# Refining a minibinder against a GreA/GreB family elongation factor

The starting design is an 80-residue minibinder that lays two helices against its target, a GreA/GreB family elongation factor from Glaciecola.

Target sequence: MQYKKNLIDHLILELEQAYQAALTEAKRAYSTSTDKANVAENKYDTLALEAAYLAEGQAKRAAQCLADLKATRTLEARDYSPGDAIAVGALIILEDEHEKSLSLFLAPVAGGLKFVVEERAIMVITPSSPLGRHLLGKFVDDEFEFTVGSRKKNYLISDIV

Starting design: SSEEEAFLMFEAADLEWQIQALKEQRENALKALGEEAERLGMPEDIFKKHVRRVNAFYDREISELEKQLANVEKKLEALD

The predicted pose of the binder on its target:
């Protein structure tokens, strides 16, 4: 299972970068909200107030990124058994209507990331994203339709690794 | 290729979802601001100034994602 280990290692790097970016943004927003140099001249001066509302949101994102990074660092490259449902850590093979294969990796974050590992193109998806919600809990041989605008495509889940 | 089309479709859907999520975060931030403004007895002109600043932040973030979505949609159109 060296292939999935290499994939997971690459993903961990991306998640570390995402965590550091979220942390930096949260620190910047928090400093603005608490910096006495930016404190209002009256109770209604809102730069600090606006920053506080934004900082709270950014802190929540940073905490989620950290949790997802920790969860990914504990992912093991597992073999899937027949009948296993798709869960975080699955490498999912789809077939389109022309029997062309697509490879997706279900991860906690970094949705939309595309990269090549050992000559296979991989797209990362997350459980909360539109495609991830279609796939989470599904099984080999399940089918689904995916629609974006006027485009409708049918996919078969041909393998889970 | 059909692989390229699929990845672009998946990316477009993800970007649309992210844009909607930011719009919801903006509405939540504005609701929290309004509740605090009411608690403080904030004058309407001051409240509107704060609303403009929150909207400016989110409008910038949403606009960046909308630009990315437009680029993905152009690539999809080019495949037809």
């Amino acid at each position: 299972m060296q292939y999935k280990k290499n994939l997971i290692d690459h993903l961990i790097l991306e998640l570390e970068q995402a965590y550091q970016a979220a942390l930096t943004e949260a620190k910047r927003a928090y400093s603005t909200s608490t910096d006495k140099a930016n404190v209002a001249e009256n109770k209604y001066d809102t730069l600090a107030l606006e920053a506080a509302y934004l900082a709270e949101g950014q802190a929540k994102r940073a905490a989620q990124c950290l949790a997802d990074l920790k969860a990914t660092r504990t992912l093991e490259a597992r073999d899937y058994s027949p009948g296993d449902a798709i869960a975080v850590g699955a490498l999912i093979i789809l077939e389109d209507e022309h029997e062309k294969s697509l490879s997706l990796f279900l991860a906690p974050v970094a949705g939309g990331l595309k990269f090549v590992v050992e000559e296979r193109a991989i797209m990362v998806i997350t459980p909360s994203s539109p495609l991830g919600r279609h796939l989470l809990g599904k099984f080999v041989d399940d089918e689904f339709e995916f629609t974006v605008g006027s485009r409708k495509k049918n996919y078969l889940i041909s393998d889970i690794v | 290729s059909s692989e390229e089309e699929a990845f672009l479709m998946f990316e477009a859907a993800d970007l649309e979802w992210q844009i909607q999520a930011l719009k919801e975060q903006r509405e939540n931030a504005l609701k929290a601001l309004g509740e605090e403004a009411e608690r403080l007895g904030m004058p309407e002109d001051i409240f509107k100034k704060h609303v403009r600043r929150v909207n400016a932040f989110y409008d910038r973030e949403i606009s960046e994602l909308e630009k990315q979505l437009a680029n993905v949609e152009k690539k999809l159109e080019a495949l037809d």

The binder's first helix sets Ala6, Phe7 and Phe10 on a largely hydrophobic patch of target strands that includes Leu102, Leu104, Met123 and Tyr155. Its second helix brings His50, Arg53 and Phe57 against a target helix bearing Glu50 and Leu54. Binder Glu5 and Asp80 both form salt bridges with target Arg151.

Nothing here was measured: the structures and all effects on binding are a model's predictions. Each step alters the incumbent, the best design so far, and residues belong to the binder unless marked as the target's.

## Step 1: Position 7

Phe7, in the first helix, rests on target Leu102 and Met123. What follows from changing Phe7 to Trp?

Predicted affinity increases, and this design becomes the incumbent. Tryptophan keeps both contacts and also reaches target Leu104, while Ser2 picks up target His98. The larger ring probably covers the hydrophobic patch more fully.

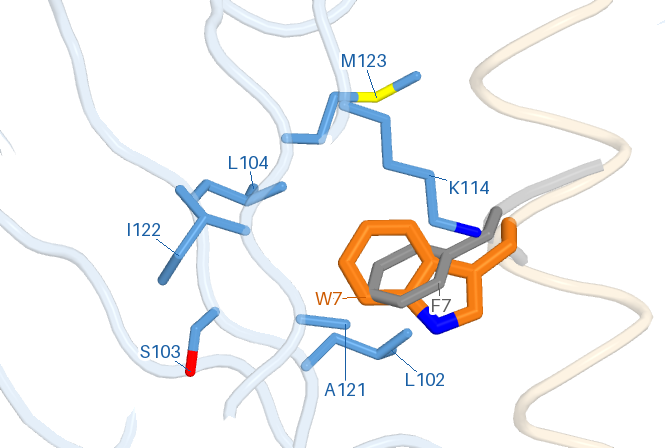
Phe7 to Trp, with the old side chain in gray, the new one in orange and target residues, including Leu102, Leu104 and Met123, in blue. Only one of the repeated predictions is pictured each time, with dashes for its possible hydrogen bonds; the text goes by what most predictions agree on, which may be fewer bonds.

## Step 2: Position 6

Next door, Ala6 sits against target Leu102 and Tyr155. How does the complex respond to Ala6 to Tyr?

Predicted affinity is far lower, so Ala6 stays. The variant cannot be placed reliably on the target, leaving no new contacts to interpret. One plausible cause is that a space suited to a methyl group cannot take a rigid ring.

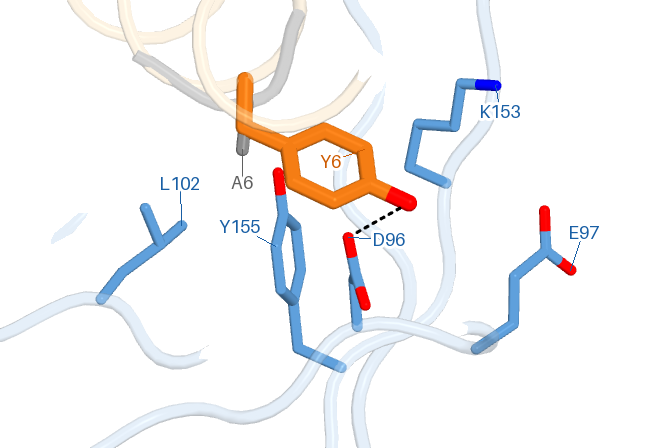
Ala6 to Tyr, shown with target Asp96, Leu102, Lys153 and Tyr155.

## Step 3: Positions 14 and 17

Farther along the first helix, Asp14 grazes target Gly111, Gly112, Ser129 and Pro130, and Trp17 lies over target Ser128, Ser129 and Pro130. What do Asp14 to Tyr and Trp17 to Tyr do together?

The pair is predicted to stabilize the complex, and both are kept. Tyr14 settles on target Gly111, Gly112 and Ser129, hydrogen-bonding to the backbone of the first. Tyr17 stays over target Ser129 and Pro130 and bonds to target Ser128. Tyrosine may suit these loops by offering both a flat face and a hydroxyl, though neither substitution can be credited alone.

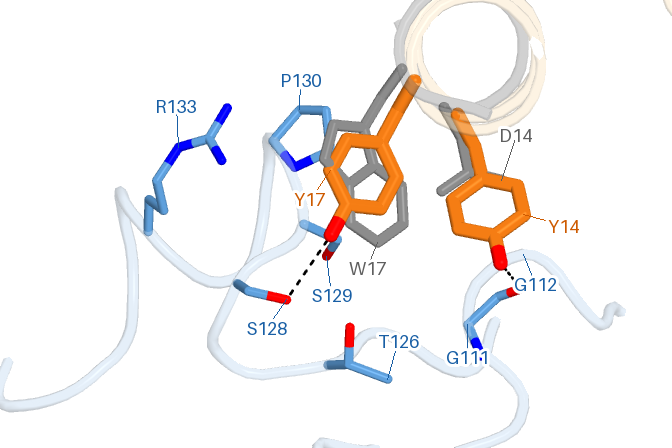
Asp14 to Tyr and Trp17 to Tyr beside target Gly111, Gly112, Ser128, Ser129 and Pro130.

## Step 4: Position 7

In the incumbent, Trp7 now touches target Leu102, Leu104, Lys114, Ala121 and Met123. With the tyrosines in place, what is the effect of Trp7 to Phe?

Predicted affinity decreases, and Trp7 remains. Phenylalanine holds only target Leu102 and Met123. Glu11 gains a salt bridge to target Lys114, but this apparently does not repay the lost packing.

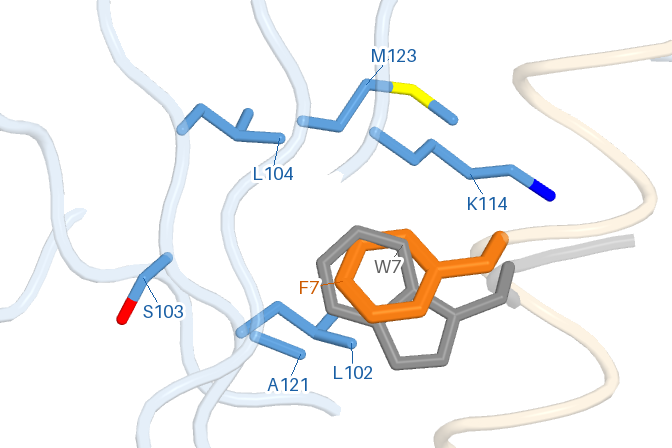
Trp7 to Phe near target Leu102, Leu104, Lys114, Ala121 and Met123.

## Step 5: Positions 53, 56 and 77

On the second helix, Arg53 forms a salt bridge with target Glu50, Ala56 has no lasting partner, and Glu77 skims target Arg151. What comes of Arg53 to Ala, Ala56 to Tyr and Glu77 to Lys?

Predicted affinity is higher, and all three enter the incumbent. Ala53 nestles against target Leu49, Glu50 and Tyr53, Tyr56 leans on target Glu50, and Lys77 remains peripheral. Target Tyr53 also gains a hydrogen bond from His50 and contact with Val54, while some contacts with target Tyr44 and Asp45 disappear. The short alanine may let the helix reseat, but the contributions are not separated.

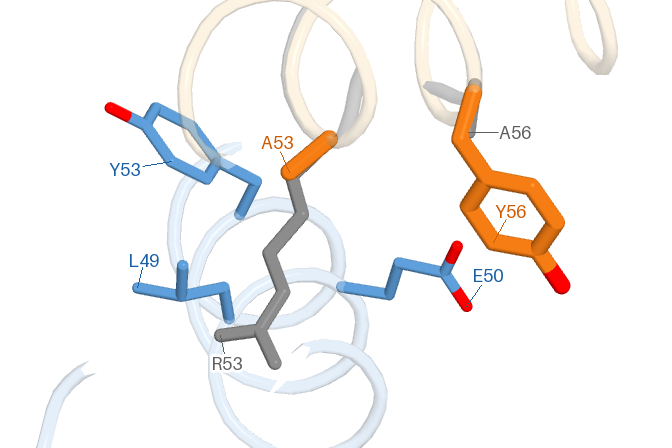
Arg53 to Ala and Ala56 to Tyr near target Leu49, Glu50 and Tyr53, with the old binder superimposed on the new pose.

## Step 6: Position 49

Lys49, in the second helix, lies against target Tyr44. How does Lys49 to Arg fare?

Predicted affinity is essentially unchanged, and the incumbent keeps lysine. Arginine hydrogen-bonds to the backbone of target Tyr44 in place of the packing contact. With the charge preserved, this looks like an even trade.

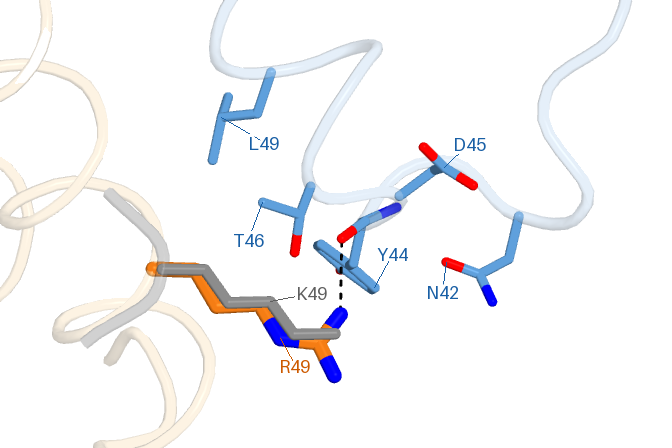
Lys49 to Arg beside target Tyr44, Asp45 and Thr46.

## Step 7: Positions 5, 7 and 27

In the first helix, Glu5 pairs with target Arg151 and Lys153, Trp7 spans the hydrophobic patch, and Glu27 makes no consistent contact. What happens with Glu5 to Asp, Trp7 to Leu and Glu27 to Tyr?

The combination is predicted to destabilize the complex greatly and is dropped. Asp5 retains both salt bridges and Tyr27 finds no partner, but Leu7 touches only target Leu102. Lost tryptophan packing is the most visible suspect, although this step cannot apportion the loss.

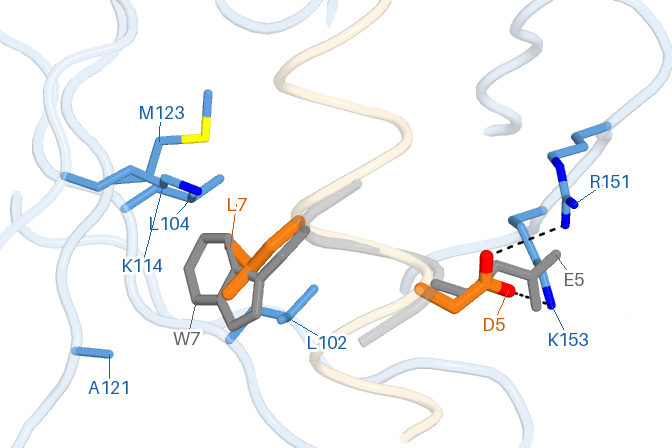
Trp7 to Leu and Glu5 to Asp, with target Leu102, Met123, Arg151 and Lys153.

## Step 8: Positions 10, 57 and 61

Phe10 sits among target Leu102, Leu104, Met123, Leu131, Phe146 and Tyr155. On the second helix, Phe57 covers target Leu54 and Gly57, and Glu61 pairs with target Arg61. What results from Phe10 to Trp, Phe57 to Trp and Glu61 to Met?

Predicted affinity is lower, and the incumbent stands. Trp10 adds target Leu94 and a hydrogen bond to target Tyr155, yet Ala6 and Trp7 lose contacts on the patch. Trp57 keeps the same partners, and Met61 forfeits the salt bridge. Displaced neighbors, the missing charge pair, or both could be responsible.

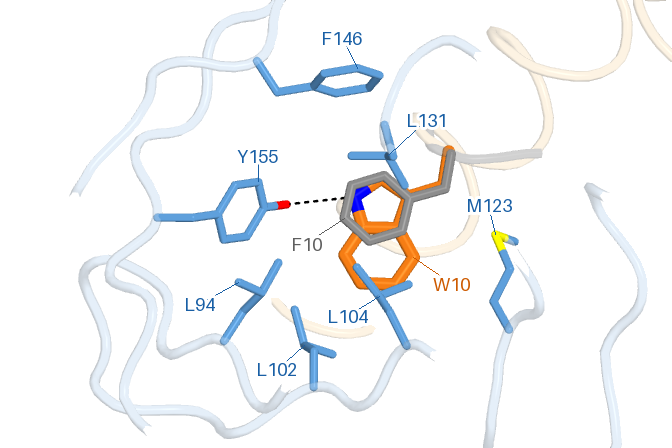
Phe10 to Trp among target Leu94, Leu104, Met123, Leu131, Phe146 and Tyr155.

## Step 9: Positions 52 and 53

In the second helix, Arg52 brushes target Thr46, while Ala53 meets target Leu49, Glu50 and Tyr53. What is the result of Arg52 to Asn with Ala53 to Arg?

Predicted affinity decreases, so neither is kept. Asn52 has no stable contact, and Arg53 touches only target Tyr53, without recovering its original salt bridge. His50 lets go of target Tyr53, and Tyr56 of target Glu50. The long arginine may prop the helices apart, though Asn52 could contribute.

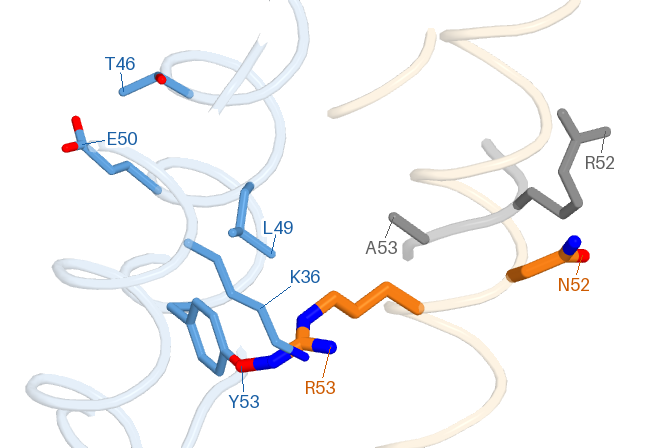
Arg52 to Asn and Ala53 to Arg near target Thr46, Leu49, Glu50 and Tyr53.

## Step 10: Position 7

Trp7 stretches from target Leu102 and Leu104 across to Lys114, Ala121 and Met123. What does Trp7 to Leu do on its own?

It is predicted to destabilize the complex, and tryptophan stays. Leu7 reaches only target Leu102, while Glu11 pairs with target Lys114. As with phenylalanine, hydrophobicity without breadth seems insufficient. The loss is milder than in step 7, suggesting that the other substitutions there added a cost.

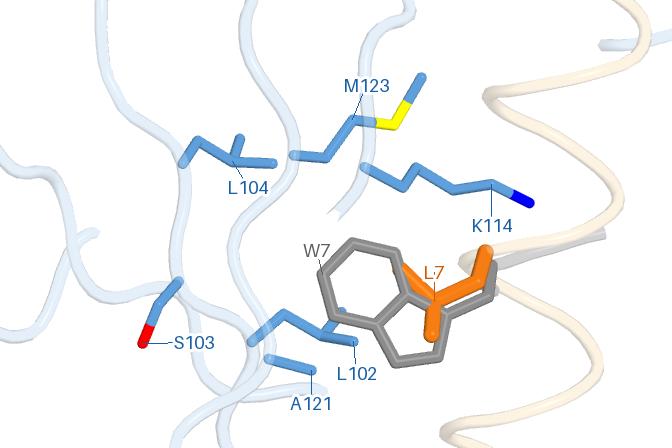
Trp7 to Leu beside target Leu102, Leu104, Lys114, Ala121 and Met123.

## Step 11: Position 60

Arg60 extends from the second helix onto target Leu54. How does Arg60 to Pro turn out?

The variant has lower predicted affinity and is set aside. Pro60 loses that contact, and His50, Ala53 and Tyr56 each give up an interaction with the target helix. Proline lacks the backbone hydrogen that helical bonding needs, so a distortion may spread to these neighbors.

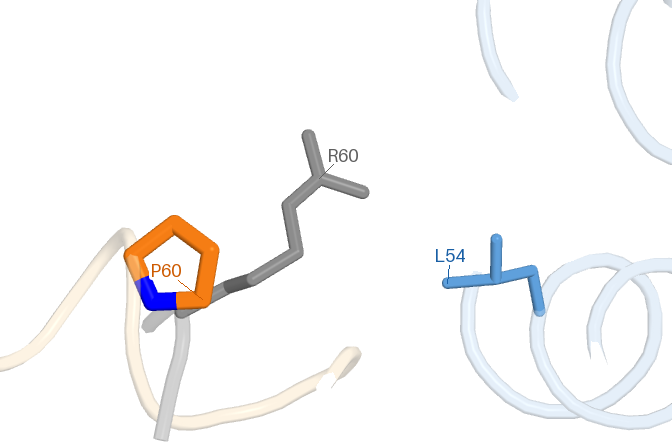
Arg60 to Pro next to target Leu54.

## Step 12: Position 10

Phe10 occupies the pocket lined by target Leu102, Leu104, Met123, Leu131, Phe146 and Tyr155. What follows from Phe10 to Glu?

Predicted affinity decreases sharply, leaving the incumbent in place. Glutamate retains only target Met123 and Leu131, and Ala6 and Trp7 also lose some packing. The likely cost is twofold: the ring is gone, and a charge sits in oily surroundings with no counter-charge.

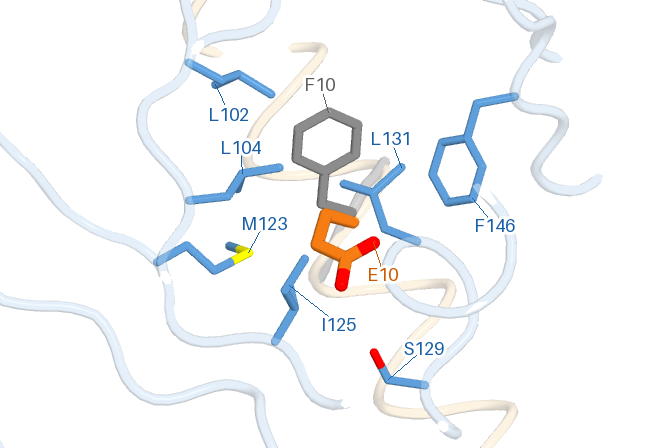
Phe10 to Glu among target Leu102, Leu104, Met123, Leu131 and Phe146.

## Step 13: Position 10

In the same pocket, Phe10 touches both aliphatic and aromatic target side chains. What about Phe10 to Tyr, which adds a hydroxyl?

Predicted affinity is again far lower, and Phe10 is retained. Tyr10 keeps target Met123, Leu131 and Phe146 but loses the rest of the pocket, and Ala6 comes away from its partners. Since the bulkier tryptophan kept the pocket contacts, a poorly accommodated hydroxyl is a likelier cause than size alone.

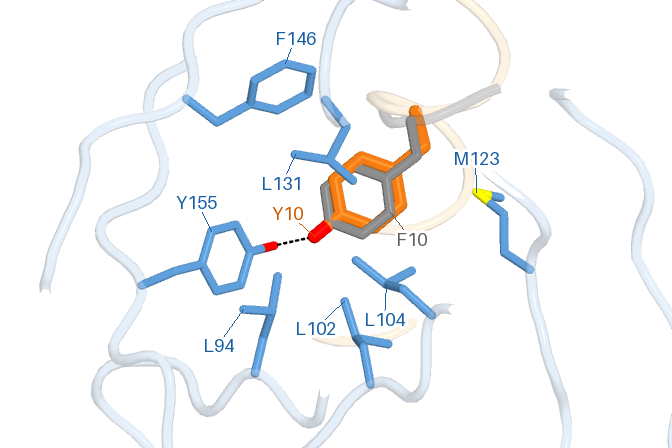
Phe10 to Tyr with target Leu102, Leu104, Met123, Leu131, Phe146 and Tyr155.

## Step 14: Position 56

Tyr56, on the second helix, leans against target Glu50. What is the effect of Tyr56 to Arg?

The substitution is predicted to destabilize the complex and is not adopted. Despite its positive charge, Arg56 forms no lasting contact with target Glu50. Ala53 loses target Leu49 and Tyr53, and His50 loses its hydrogen bond. The ring at position 56 may help seat this whole stretch.

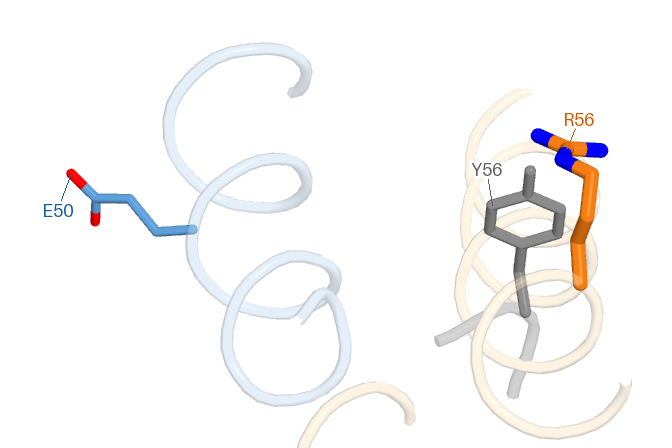
Tyr56 to Arg beside target Glu50.

## Step 15: Positions 3 and 5

Early in the first helix, Glu3 lightly contacts target Asp96, Lys100, Ser101 and Leu102, and Glu5 pairs with target Arg151 and Lys153. How do Glu3 to Ile and Glu5 to Asp fare?

Predicted affinity is lower, so both glutamates stay. Ile3 rests on target Lys100 and Leu102, and Asp5 keeps both salt bridges, so the contacts do not explain the result. Asp5 also featured in step 7, but has not been tested alone.

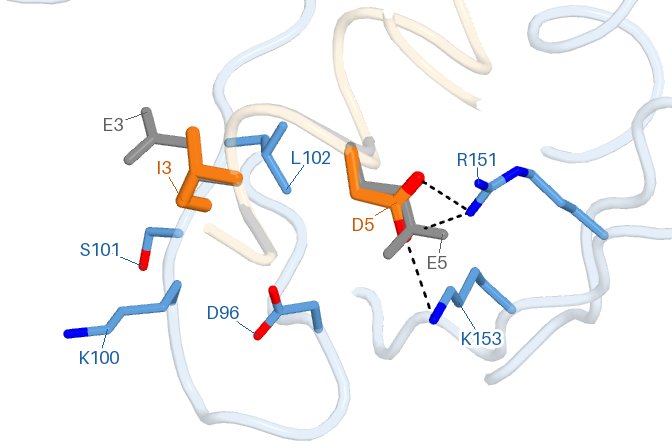
Glu3 to Ile and Glu5 to Asp near target Lys100, Leu102, Arg151 and Lys153.

## Step 16: Positions 6, 12 and 46

Ala6 abuts target Leu102 and Tyr155, Ala12 just reaches target Val148, and Ile46, in the second helix, touches target Tyr44. What comes of Ala6 to Arg, Ala12 to Ile and Ile46 to Leu?

Predicted affinity decreases, and none is carried forward. Arg6 keeps alanine's partners and forms a salt bridge with target Asp96, but lies close to the positive target Lys153. Ile12 engages target Val148, Leu46 holds target Tyr44, and Ser2 loses target His98. Crowding or repulsion at position 6 is plausible, though not isolated.

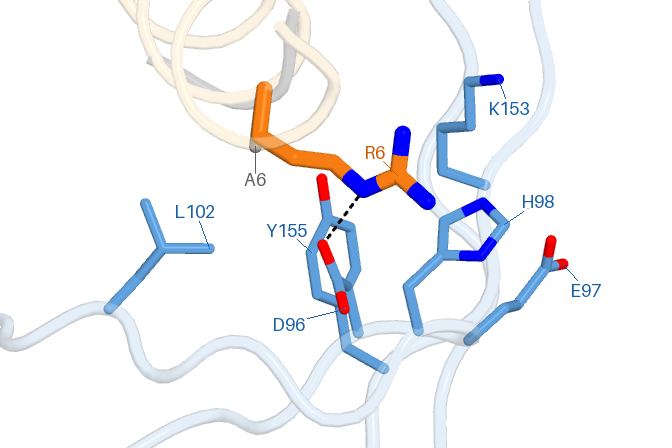
Ala6 to Arg among target Asp96, Leu102, Lys153 and Tyr155.

## Step 17: Positions 2, 53 and 61

Ser2 hydrogen-bonds to target Asp96 and touches target His98, Ala53 meets target Leu49, Glu50 and Tyr53, and Glu61 pairs with target Arg61. What happens with Ser2 to Ala, Ala53 to Gly and Glu61 to Phe?

Together they are predicted to destabilize the complex severely, and the incumbent holds. Ala2 loses the hydrogen bond, Gly53 only grazes target Glu50, and Phe61 finds no partner. His50 and Val54 also leave target Tyr53. Any of these losses could matter, as could glycine's tendency to loosen helices.

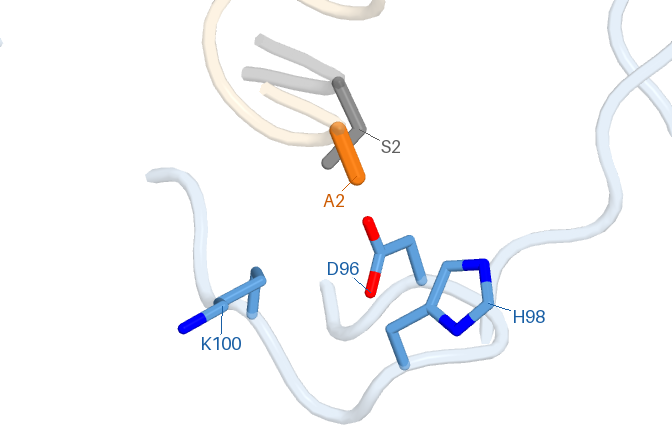
Ser2 to Ala beside target Asp96, His98 and Lys100.

## What the target wants from a binder

The best design is the incumbent from step 5. It carries Phe7 to Trp, Asp14 to Tyr, Trp17 to Tyr, Arg53 to Ala, Ala56 to Tyr and Glu77 to Lys. Its predicted affinity is far higher than the starting design's, and its interface is modelled with confidence.

Final design: SSEEEAWLMFEAAYLEYQIQALKEQRENALKALGEEAERLGMPEDIFKKHVRAVNYFYDREISELEKQLANVEKKLKALD

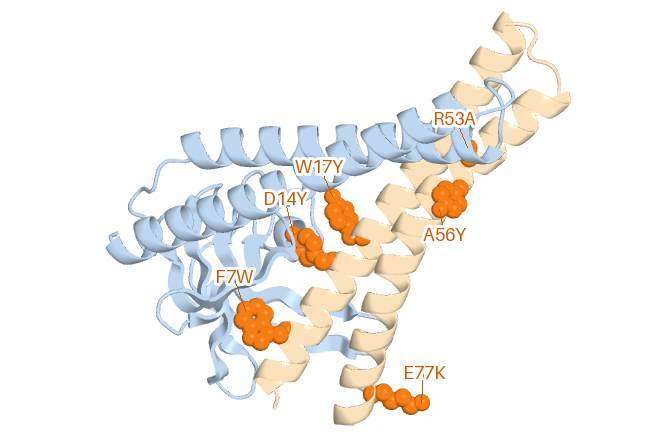
The final complex, with the target in pale blue, the binder in pale orange and side chains that differ from the start as orange spheres.

On the target's hydrophobic strands, the predictions favor a small Ala6, a broad Trp7 and a nonpolar, aromatic Phe10, each supported by single substitutions. At the nearby glycine- and serine-bearing loops, they favor Tyr14 and Tyr17, tested only as a pair.

Against the target helix, they favor a tyrosine ring at position 56 and, on evidence from combined changes, alanine at 53, with His50 bonding to target Tyr53. Ser2, Glu5, Glu61 and Asp80 supply polar contacts around these patches, although their individual worth is untested.

The predictions argue against bulk at position 6, smaller side chains at 7, a charge or hydroxyl at 10, arginine at 56, proline at 60 and, less certainly, arginine or glycine at 53. A new contact is best judged alongside what its neighbors gain or lose.